Designing a minibinder against a Pseudomonas fluorescens lipoprotein

The site on this putative lipoprotein from Pseudomonas fluorescens is a patch of strands and loops where oily side chains lie among amides and charged groups. A binder has to cover the oily ones without stranding their polar neighbours, which give up water when the complex forms. The candidate here is a helical minibinder of 64 residues.

Target sequence: MSNTLFRTLALSSPLVLASCTTAAPTASTPVASKAIEAFVDICLKTAPSFAGSAEAAKRFGINDLQDMGFTRIGFTADKNLSVQLSEKECVVTTPEQPDDSLTRQLLSAAQTYSQTPVADRVPSKVRIQDNNFILQHDRNGGEAYVLLRNK

Starting binder sequence: EKKIKDLRERKIYRVIVKLEEKDDYPRLRLFLRSVKRQFPDFSDREIYYMIYKAKKKVAKLKKQ

Backbone model:
Amino acid sequence: MSNTLFRTLALSSPLVLASCTTAAPTASTPVASKAIEAFVDICLKTAPSFAGSAEAAKRFGINDLQDMGFTRIGFTADKNLSVQLSEKECVVTTPEQPDDSLTRQLLSAAQTYSQTPVADRVPSKVRIQDNNFILQHDRNGGEAYVLLRNK
Amino acid sequence: EKKIKDLRERKIYRVIVKLEEKDDYPRLRLFLRSVKRQFPDFSDREIYYMIYKAKKKVAKLKKQ
């Protein structure tokens, strides 16, 4: 009794893996989705002027925007999401995230809004409503989803 | 131009002093990253020197 049954239980592990796969909508996907969703709604949808980006940030719980001169910086209460908003850039930052797919998700989201093809790397060029931007993503020392006006 | 860079440096320095005085290090970190992205003509050494000066100024202010 039972190494063969353990393999059979490991085959019912597709149902246990189904339990693990049902964890996919709750564990890492919501965090990864939230960072990309925030960048889409705060930055990509409001480019090129970023008019409305502060209002969009409020929908993500970022109500602590402070004016630092050339940029405004705010955080969610738990500090798990932050923004940097200026005429030249729109930035969403989260703590370090283990999800390797975030760069691909970012590039895919940016392609939806870019008038020109988005290279499969960062940094890359994007063109949104006739304005050129640099799309940057830095996972080391603090993840940033950056849309920086190029000129 | 050196004049434009000097004016920008003074503005950046004043913000660093303000954030250091408030001990707002999370916001200071993001501000400095924004400075590096938007004003790449400032070297790391120039930025560190502004931070050094700001820390000295704030230390004097907090002792009064």

All structures and effects described here come from computation, and none has been measured in an experiment. At the start, the binder's second helix makes most of the contacts, with some support from the first. Each design alters the best design so far, initially the starting sequence. Changes are always in the binder, and the residues they contact are the target's.

The first design combines K22R and F31Y. K22 in the first helix only grazes target Q66, while F31 in the second rests against M68, F70 and T71. The pair is predicted to destabilize the complex greatly. The binder adopts a different pose, in which neither new residue keeps a steady contact. Tyrosine's hydroxyl may be hard to accommodate in this oily spot, though its effect cannot be separated from that of K22R.

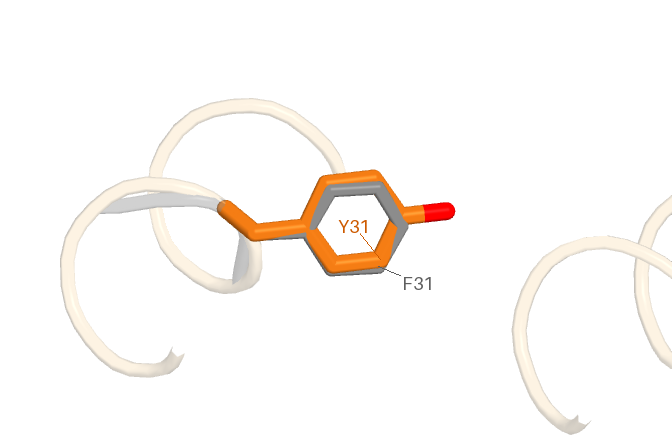
F31Y, with the old binder overlaid on the new pose and no target residue close enough to draw; close-ups show old side chains in gray, new ones in orange and target residues in blue. The close-ups each come from a single predicted structure, whose polar contacts are dashed; only those that persist from model to model count as bonds in the text.

Next come R27N and F31E. Besides F31's contacts, this involves R27, which forms a salt bridge with target D64, hydrogen-bonds to the I73 backbone and lies along Q66, M68, I73 and F75. Binding is predicted to weaken sharply, and no reliable pose emerges. Asparagine probably cannot match arginine's reach, and glutamate brings a charge to a largely nonpolar patch.

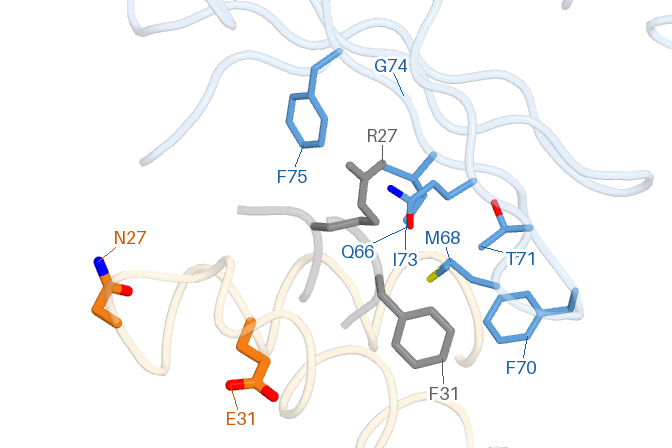
R27N and F31E overlaid on the earlier pose, with target Q66, M68, F70, T71, I73 and F75.

V15I and L30P alter a valine that touches target M68 and a leucine that covers I73, F75 and Q84. The predicted result is a much less stable complex. The pose changes, leaving both positions without steady partners. Proline is the likelier culprit, since it lacks the backbone NH that a helix needs.

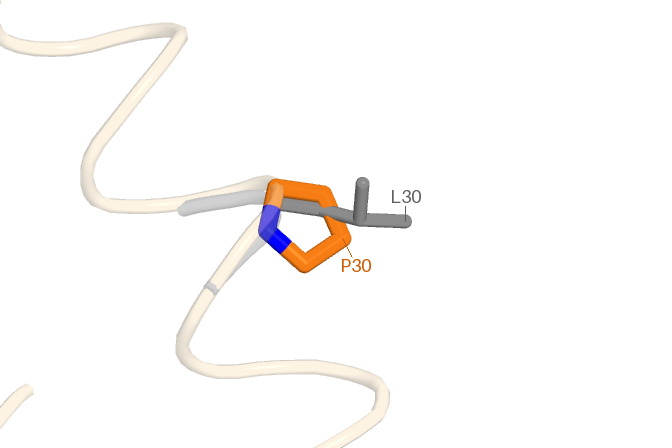
L30P, with the old binder overlaid on the new pose and no target residue near enough to draw.

The following design pairs P26D with M50I. P26 sits against target F75, and M50 in the third helix has no steady target contact. These changes are predicted to stabilize the complex. D26 still touches F75 and adds a salt bridge to K79, while binder R29 gains one to target E143, although Q38 loses touch with K88. I50 remains off the interface, so the new charge pairing is the more plausible explanation. Both changes are carried forward.

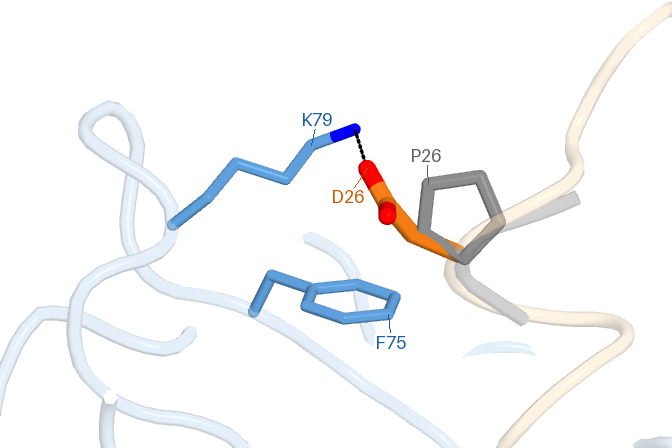
P26D beside target F75 and K79.

R27K and R29N replace the arginines that pair with target D64 and E143, respectively. A large loss of binding strength is predicted. K27 still touches M68, I73 and F75 and hydrogen-bonds to Q66, but the D64 salt bridge and the hydrogen bonds to the target backbone are gone. N29 has no steady partner. Positive charge alone seems insufficient at 27, where arginine's flat guanidinium can donate hydrogen bonds in several directions.

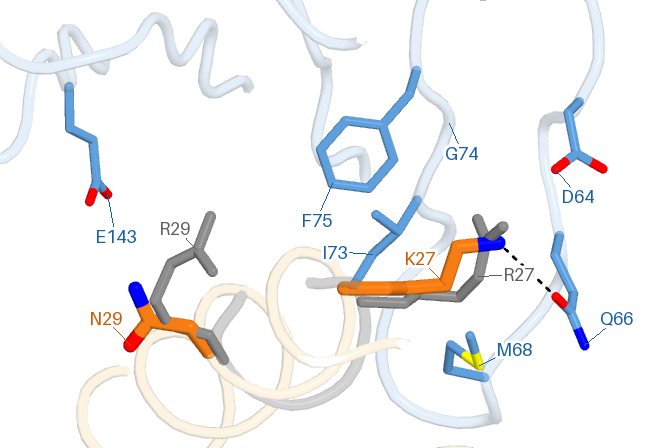
R27K and R29N with target D64, Q66, M68, I73, F75 and E143.

K11R changes a residue with no steady target contact, and L30R changes the leucine over I73, F75 and Q84. Together they are predicted to weaken binding severely. The model finds no dependable pose, perhaps because burying a charge against isoleucine and phenylalanine is costly.

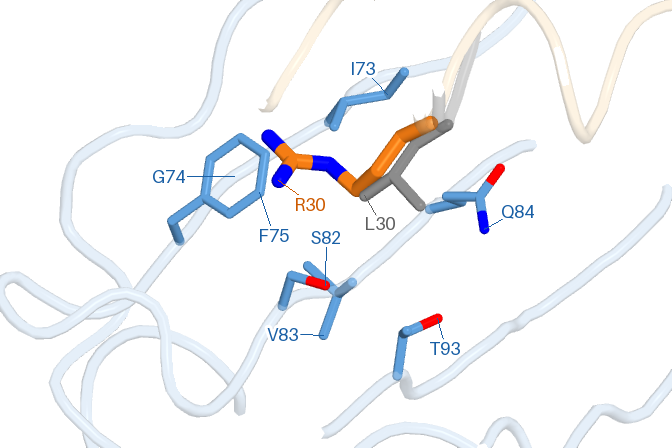
L30R overlaid on the earlier pose, near target I73, F75, S82, Q84 and T93.

D26N and R37G come next. D26 touches target F75 and pairs with K79, while R37 hydrogen-bonds to Q84 and forms a salt bridge with E89. The complex is predicted to be far less stable. N26 keeps only the F75 contact, and G37 merely brushes R149. New hydrogen bonds from binder R33 to Q84 and T93 apparently cannot offset the lost charge pairs, and glycine may also loosen the helix.

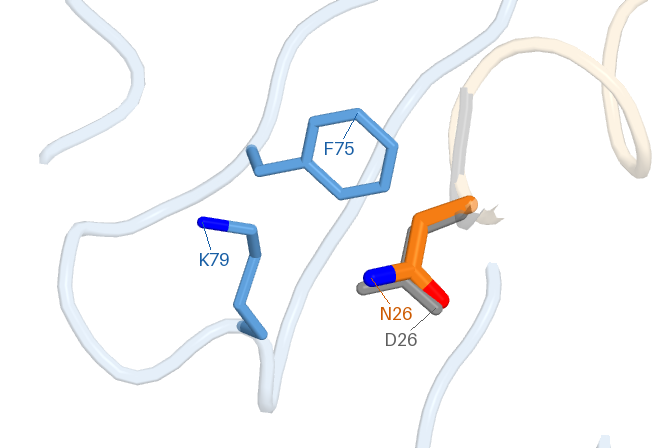
D26N beside target F75 and K79.

With R27I and R29Y, hydrophobic side chains replace the partners of target D64 and E143. Predicted binding weakens greatly. I27 touches only M68 and F75, and Y29 lies against E143 without a salt bridge. The result suggests that surface contact does not substitute for these arginines' polar bonds.

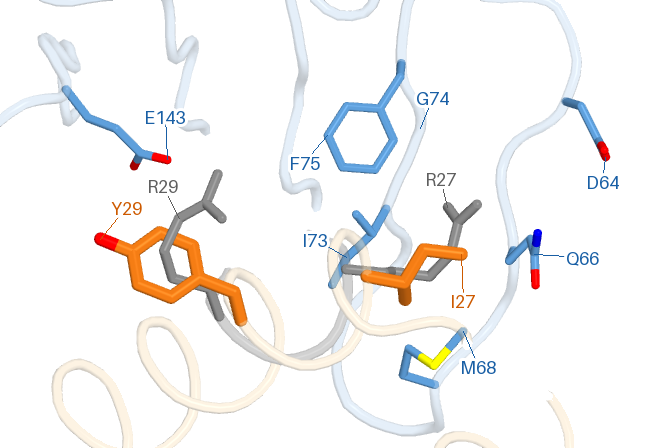
R27I and R29Y with target D64, Q66, M68, I73, F75 and E143.

F31A and R37Q shorten the residue on target M68 and F70 and the one bonded to Q84 and E89. This is predicted to destabilize the complex substantially. The binder settles elsewhere, with neither A31 nor Q37 in steady contact. Losing an oily anchor and a charged one together probably leaves too little to fix the helix in place.

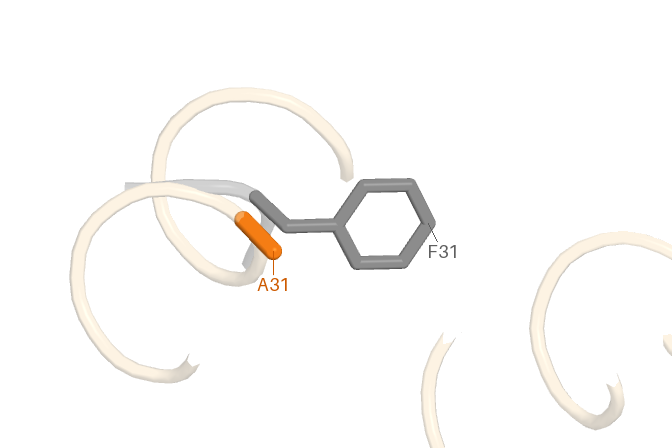
F31A, with the old binder overlaid on the new pose and no target residue within drawing range.

L30Y and F39Y put tyrosines in place of the leucine on target I73, F75 and Q84 and the loop phenylalanine on F70. The prediction is for much weaker binding. Y30 actually touches more of the target, adding S82, T93 and a hydrogen bond to E143, and Y39 stays on F70. Binder S34, however, loses its hydrogen bond to E89. The larger ring at 30 may displace the helix, but the contacts do not clearly explain so large a loss.

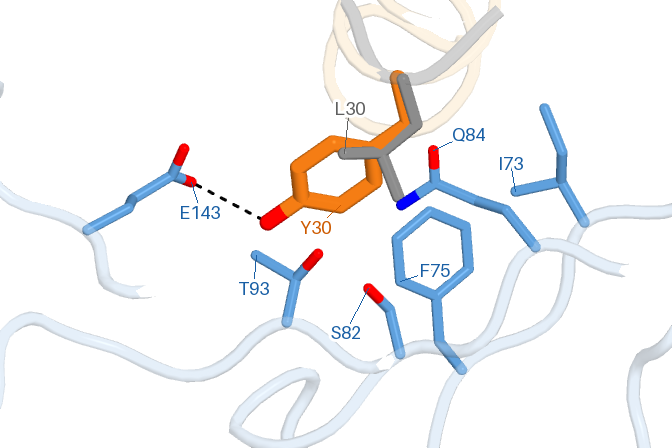
L30Y with target I73, F75, S82, Q84, T93 and E143.

Another design joins I12L, at a first-helix residue that skims target F70, with L30N, at the leucine covering I73, F75 and Q84. It is predicted to destabilize the complex heavily. In the altered pose, neither residue holds a steady contact. Asparagine is close to leucine in size, so its polarity is the likely difficulty.

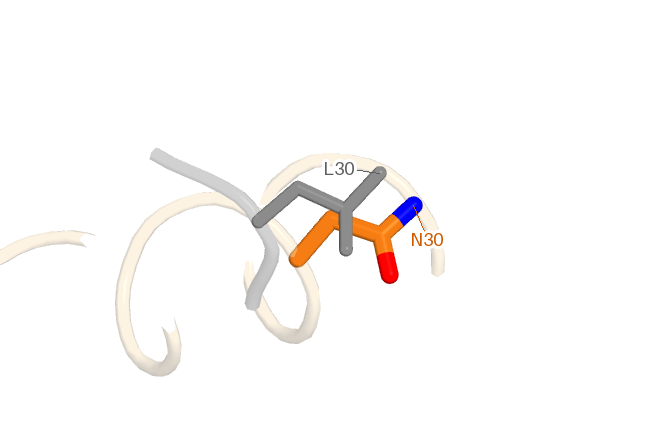
L30N, with the old binder overlaid on the new pose and no target residue close enough to show.

K22R returns, now with F31V. K22 lies just within reach of target Q66, and F31 rests on M68 and F70. Binding is predicted to become far weaker. R22 hydrogen-bonds to Q66 and V31 touches M68, F70 and I73, but binder R27 loses its hydrogen bond to the D64 backbone and S34 its bond to E89. A smaller side chain at 31 may seat the helix differently, disturbing polar contacts on either side.

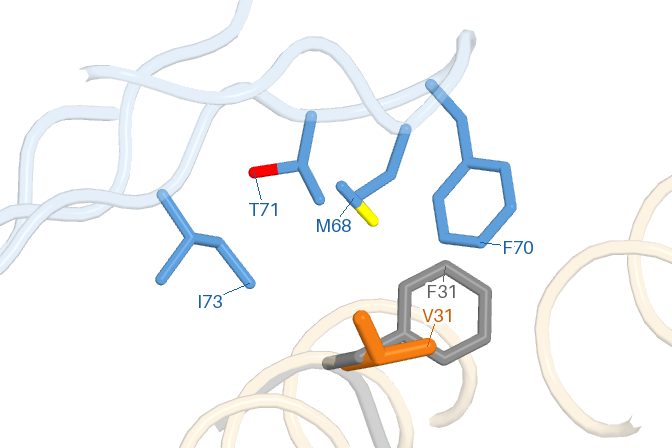
F31V with target M68, F70, T71 and I73.

R37E and F39Y alter the arginine bonded to target Q84 and E89 and the ring touching F70. A major destabilization is predicted, with no trustworthy pose. Glutamate at 37 would face E89, so charge repulsion is a reasonable suspect, although F39Y may contribute.

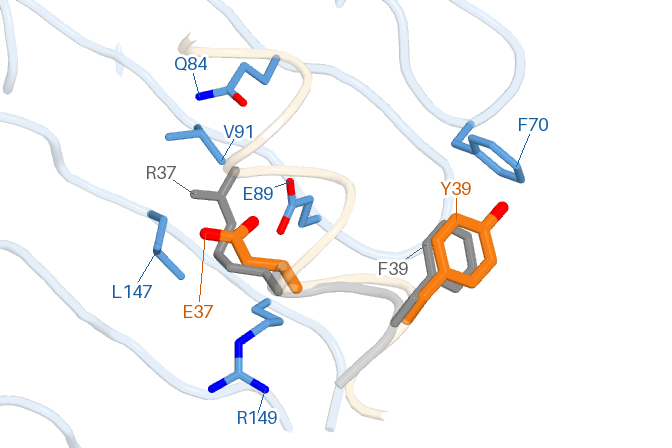
R37E and F39Y overlaid on the earlier pose, with target F70, Q84, E89, V91, L147 and R149.

R27E and R33E reverse the charges that pair with target D64 and E143, respectively. These changes are predicted to weaken binding drastically. No convincing pose is found, probably because both new carboxylates would point toward acidic target residues.

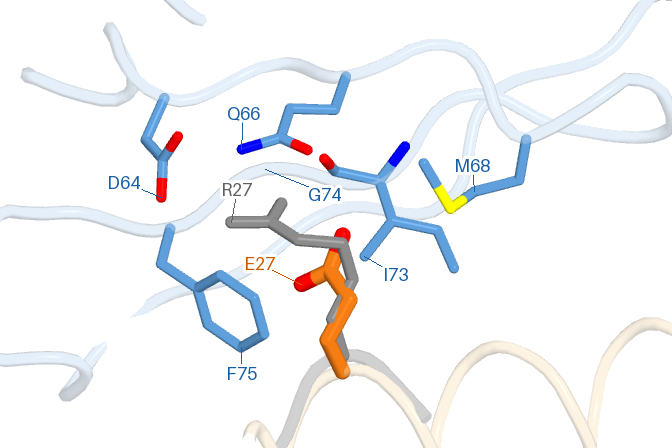
R27E overlaid on the earlier pose, near target D64, Q66, M68, I73 and F75.

L19I and D26T involve a leucine on target M68 and the aspartate that meets F75 and K79. The complex is predicted to lose much of its stability. I19 keeps M68 and T26 touches both former partners, but without the salt bridge. The hydrogen bonds from binder R27 to the D64 backbone and from S34 to E89 also disappear. As with D26N, the loss is consistent with a useful negative charge at 26.

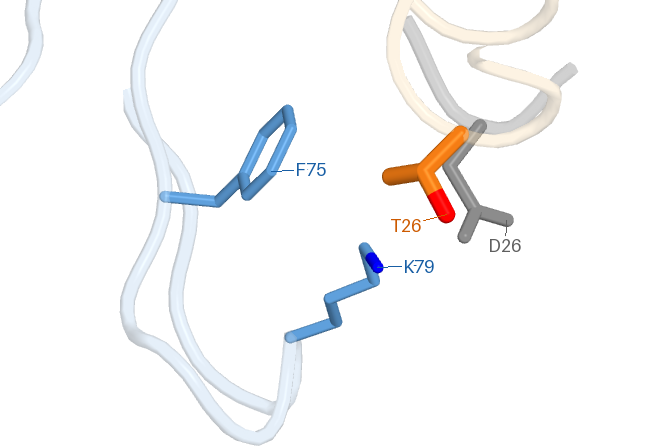
D26T beside target F75 and K79.

E9A and I12L both fall in the first helix, where E9 has no steady target contact and I12 grazes F70. The pair is predicted to strengthen binding. A9 and L12 engage the target no more than their predecessors did. Elsewhere, binder L30 adds target T93 and F31 adds T71 and I73, while R29 and R33 release E143. Alanine and leucine both favor helices and may help the binder sit more snugly, but the direct contacts do not explain the gain. Both changes are kept in the best design so far.

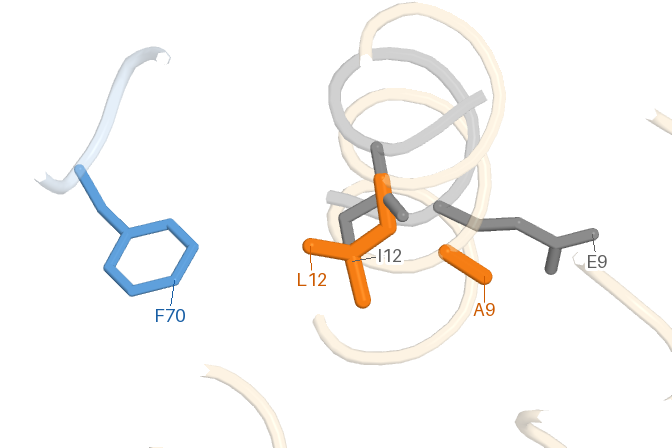
I12L and E9A, with target F70.

R27L is then combined with R45E. R27 bonds to target D64 and the I73 backbone and lies across Q66, M68, I73 and F75, whereas R45 in the third helix has no steady contact. Predicted binding is much weaker. L27 preserves the surface contacts but none of the polar bonds, and E45 stays off the interface. This again points to a need for arginine's charged tip.

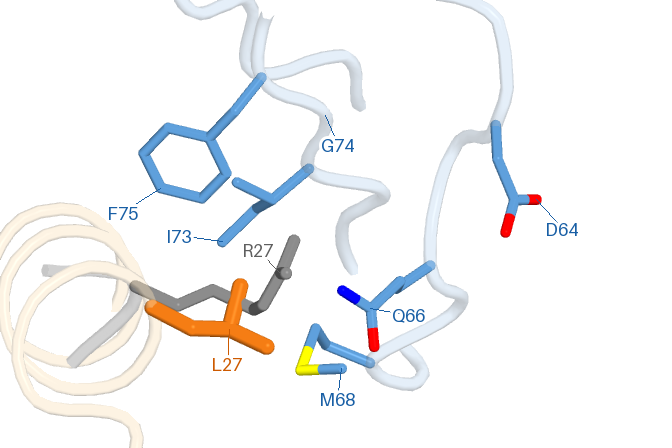
R27L with target D64, Q66, M68, I73 and F75.

F31L and R37N change the ring spanning target M68, F70, T71 and I73 and the arginine engaging Q84, E89 and V146. They are predicted to destabilize the complex severely. L31 retains only F70 and I73. N37 hydrogen-bonds to E89 and touches R149, but loses the salt bridge and the bond to Q84. Each replacement appears too small to do the whole job.

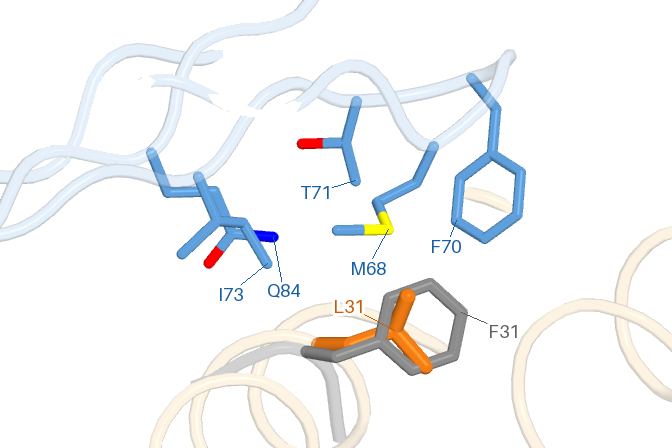
F31L with target M68, F70, T71, I73 and Q84.

F31V reappears alongside Q38Y. F31 covers target M68, F70, T71 and I73, while Q38 touches F70, K88 and E89 and hydrogen-bonds to S86. Binding is predicted to weaken, though less steeply than in the earlier F31V design. The pose shifts, V31 keeps only M68, and Y38 lies against F70 and S86 with hydrogen bonds to T71 and E89. Tyrosine may partly make up for the missing ring, but the two designs also differ at other positions.

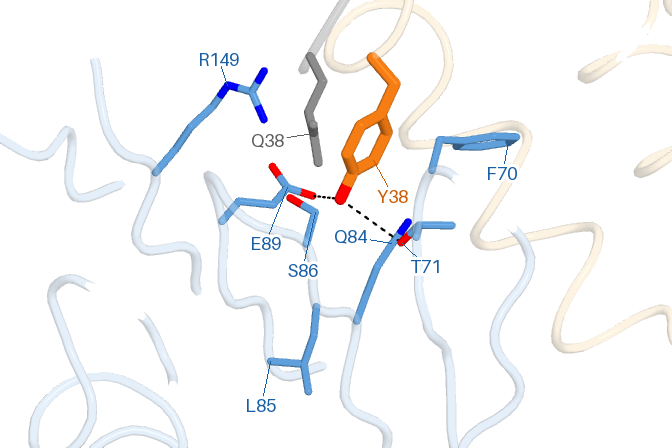
Q38Y with target F70, T71, Q84, S86, E89 and R149.

The best design overall carries E9A, I12L, P26D and M50I. It is predicted to bind far more strongly than the starting sequence, and its interface is modelled with confidence.

Final binder sequence: EKKIKDLRARKLYRVIVKLEEKDDYDRLRLFLRSVKRQFPDFSDREIYYIIYKAKKKVAKLKKQ

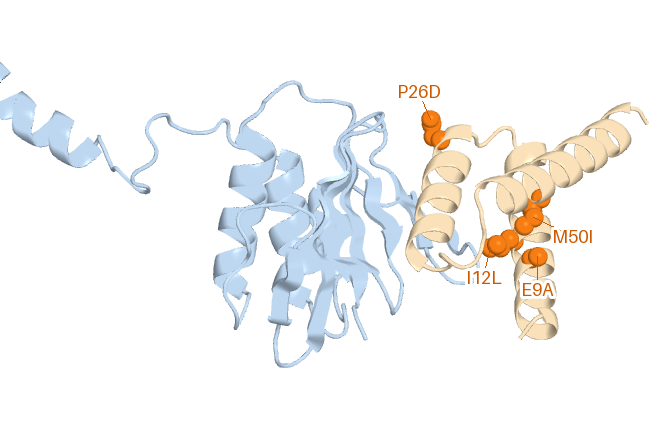
The final complex, with the target in pale blue, the binder in pale orange and side chains that differ from the start as orange spheres.

The predictions favor a helix with a hydrophobic middle and well-placed charges around it, though paired changes make each position's role an inference. Binder L30 supplies a compact nonpolar side chain for target I73 and F75, and F31 a broad ring for M68, F70, T71 and I73. Binder V15 and L19 also cover M68, while V35 and F39 cover F70. Around them, the models prefer arginine at 27 for target D64 and nearby backbone, arginine at 37 for Q84 and E89, and aspartate at 26 for K79. Binder S34 and Q38 add hydrogen bonds to E89 and S86, and R33 reaches D138 and the N140 backbone.

The predictions disfavor proline, polar or bulkier residues at 30, smaller or more polar ones at 31, and the removal or reversal of charge at 26, 27 and 37. Even lysine appears a poor substitute at 27. They favor preserving this arrangement over simply adding contacts, and leave room for helix-friendly changes at the margins of the interface.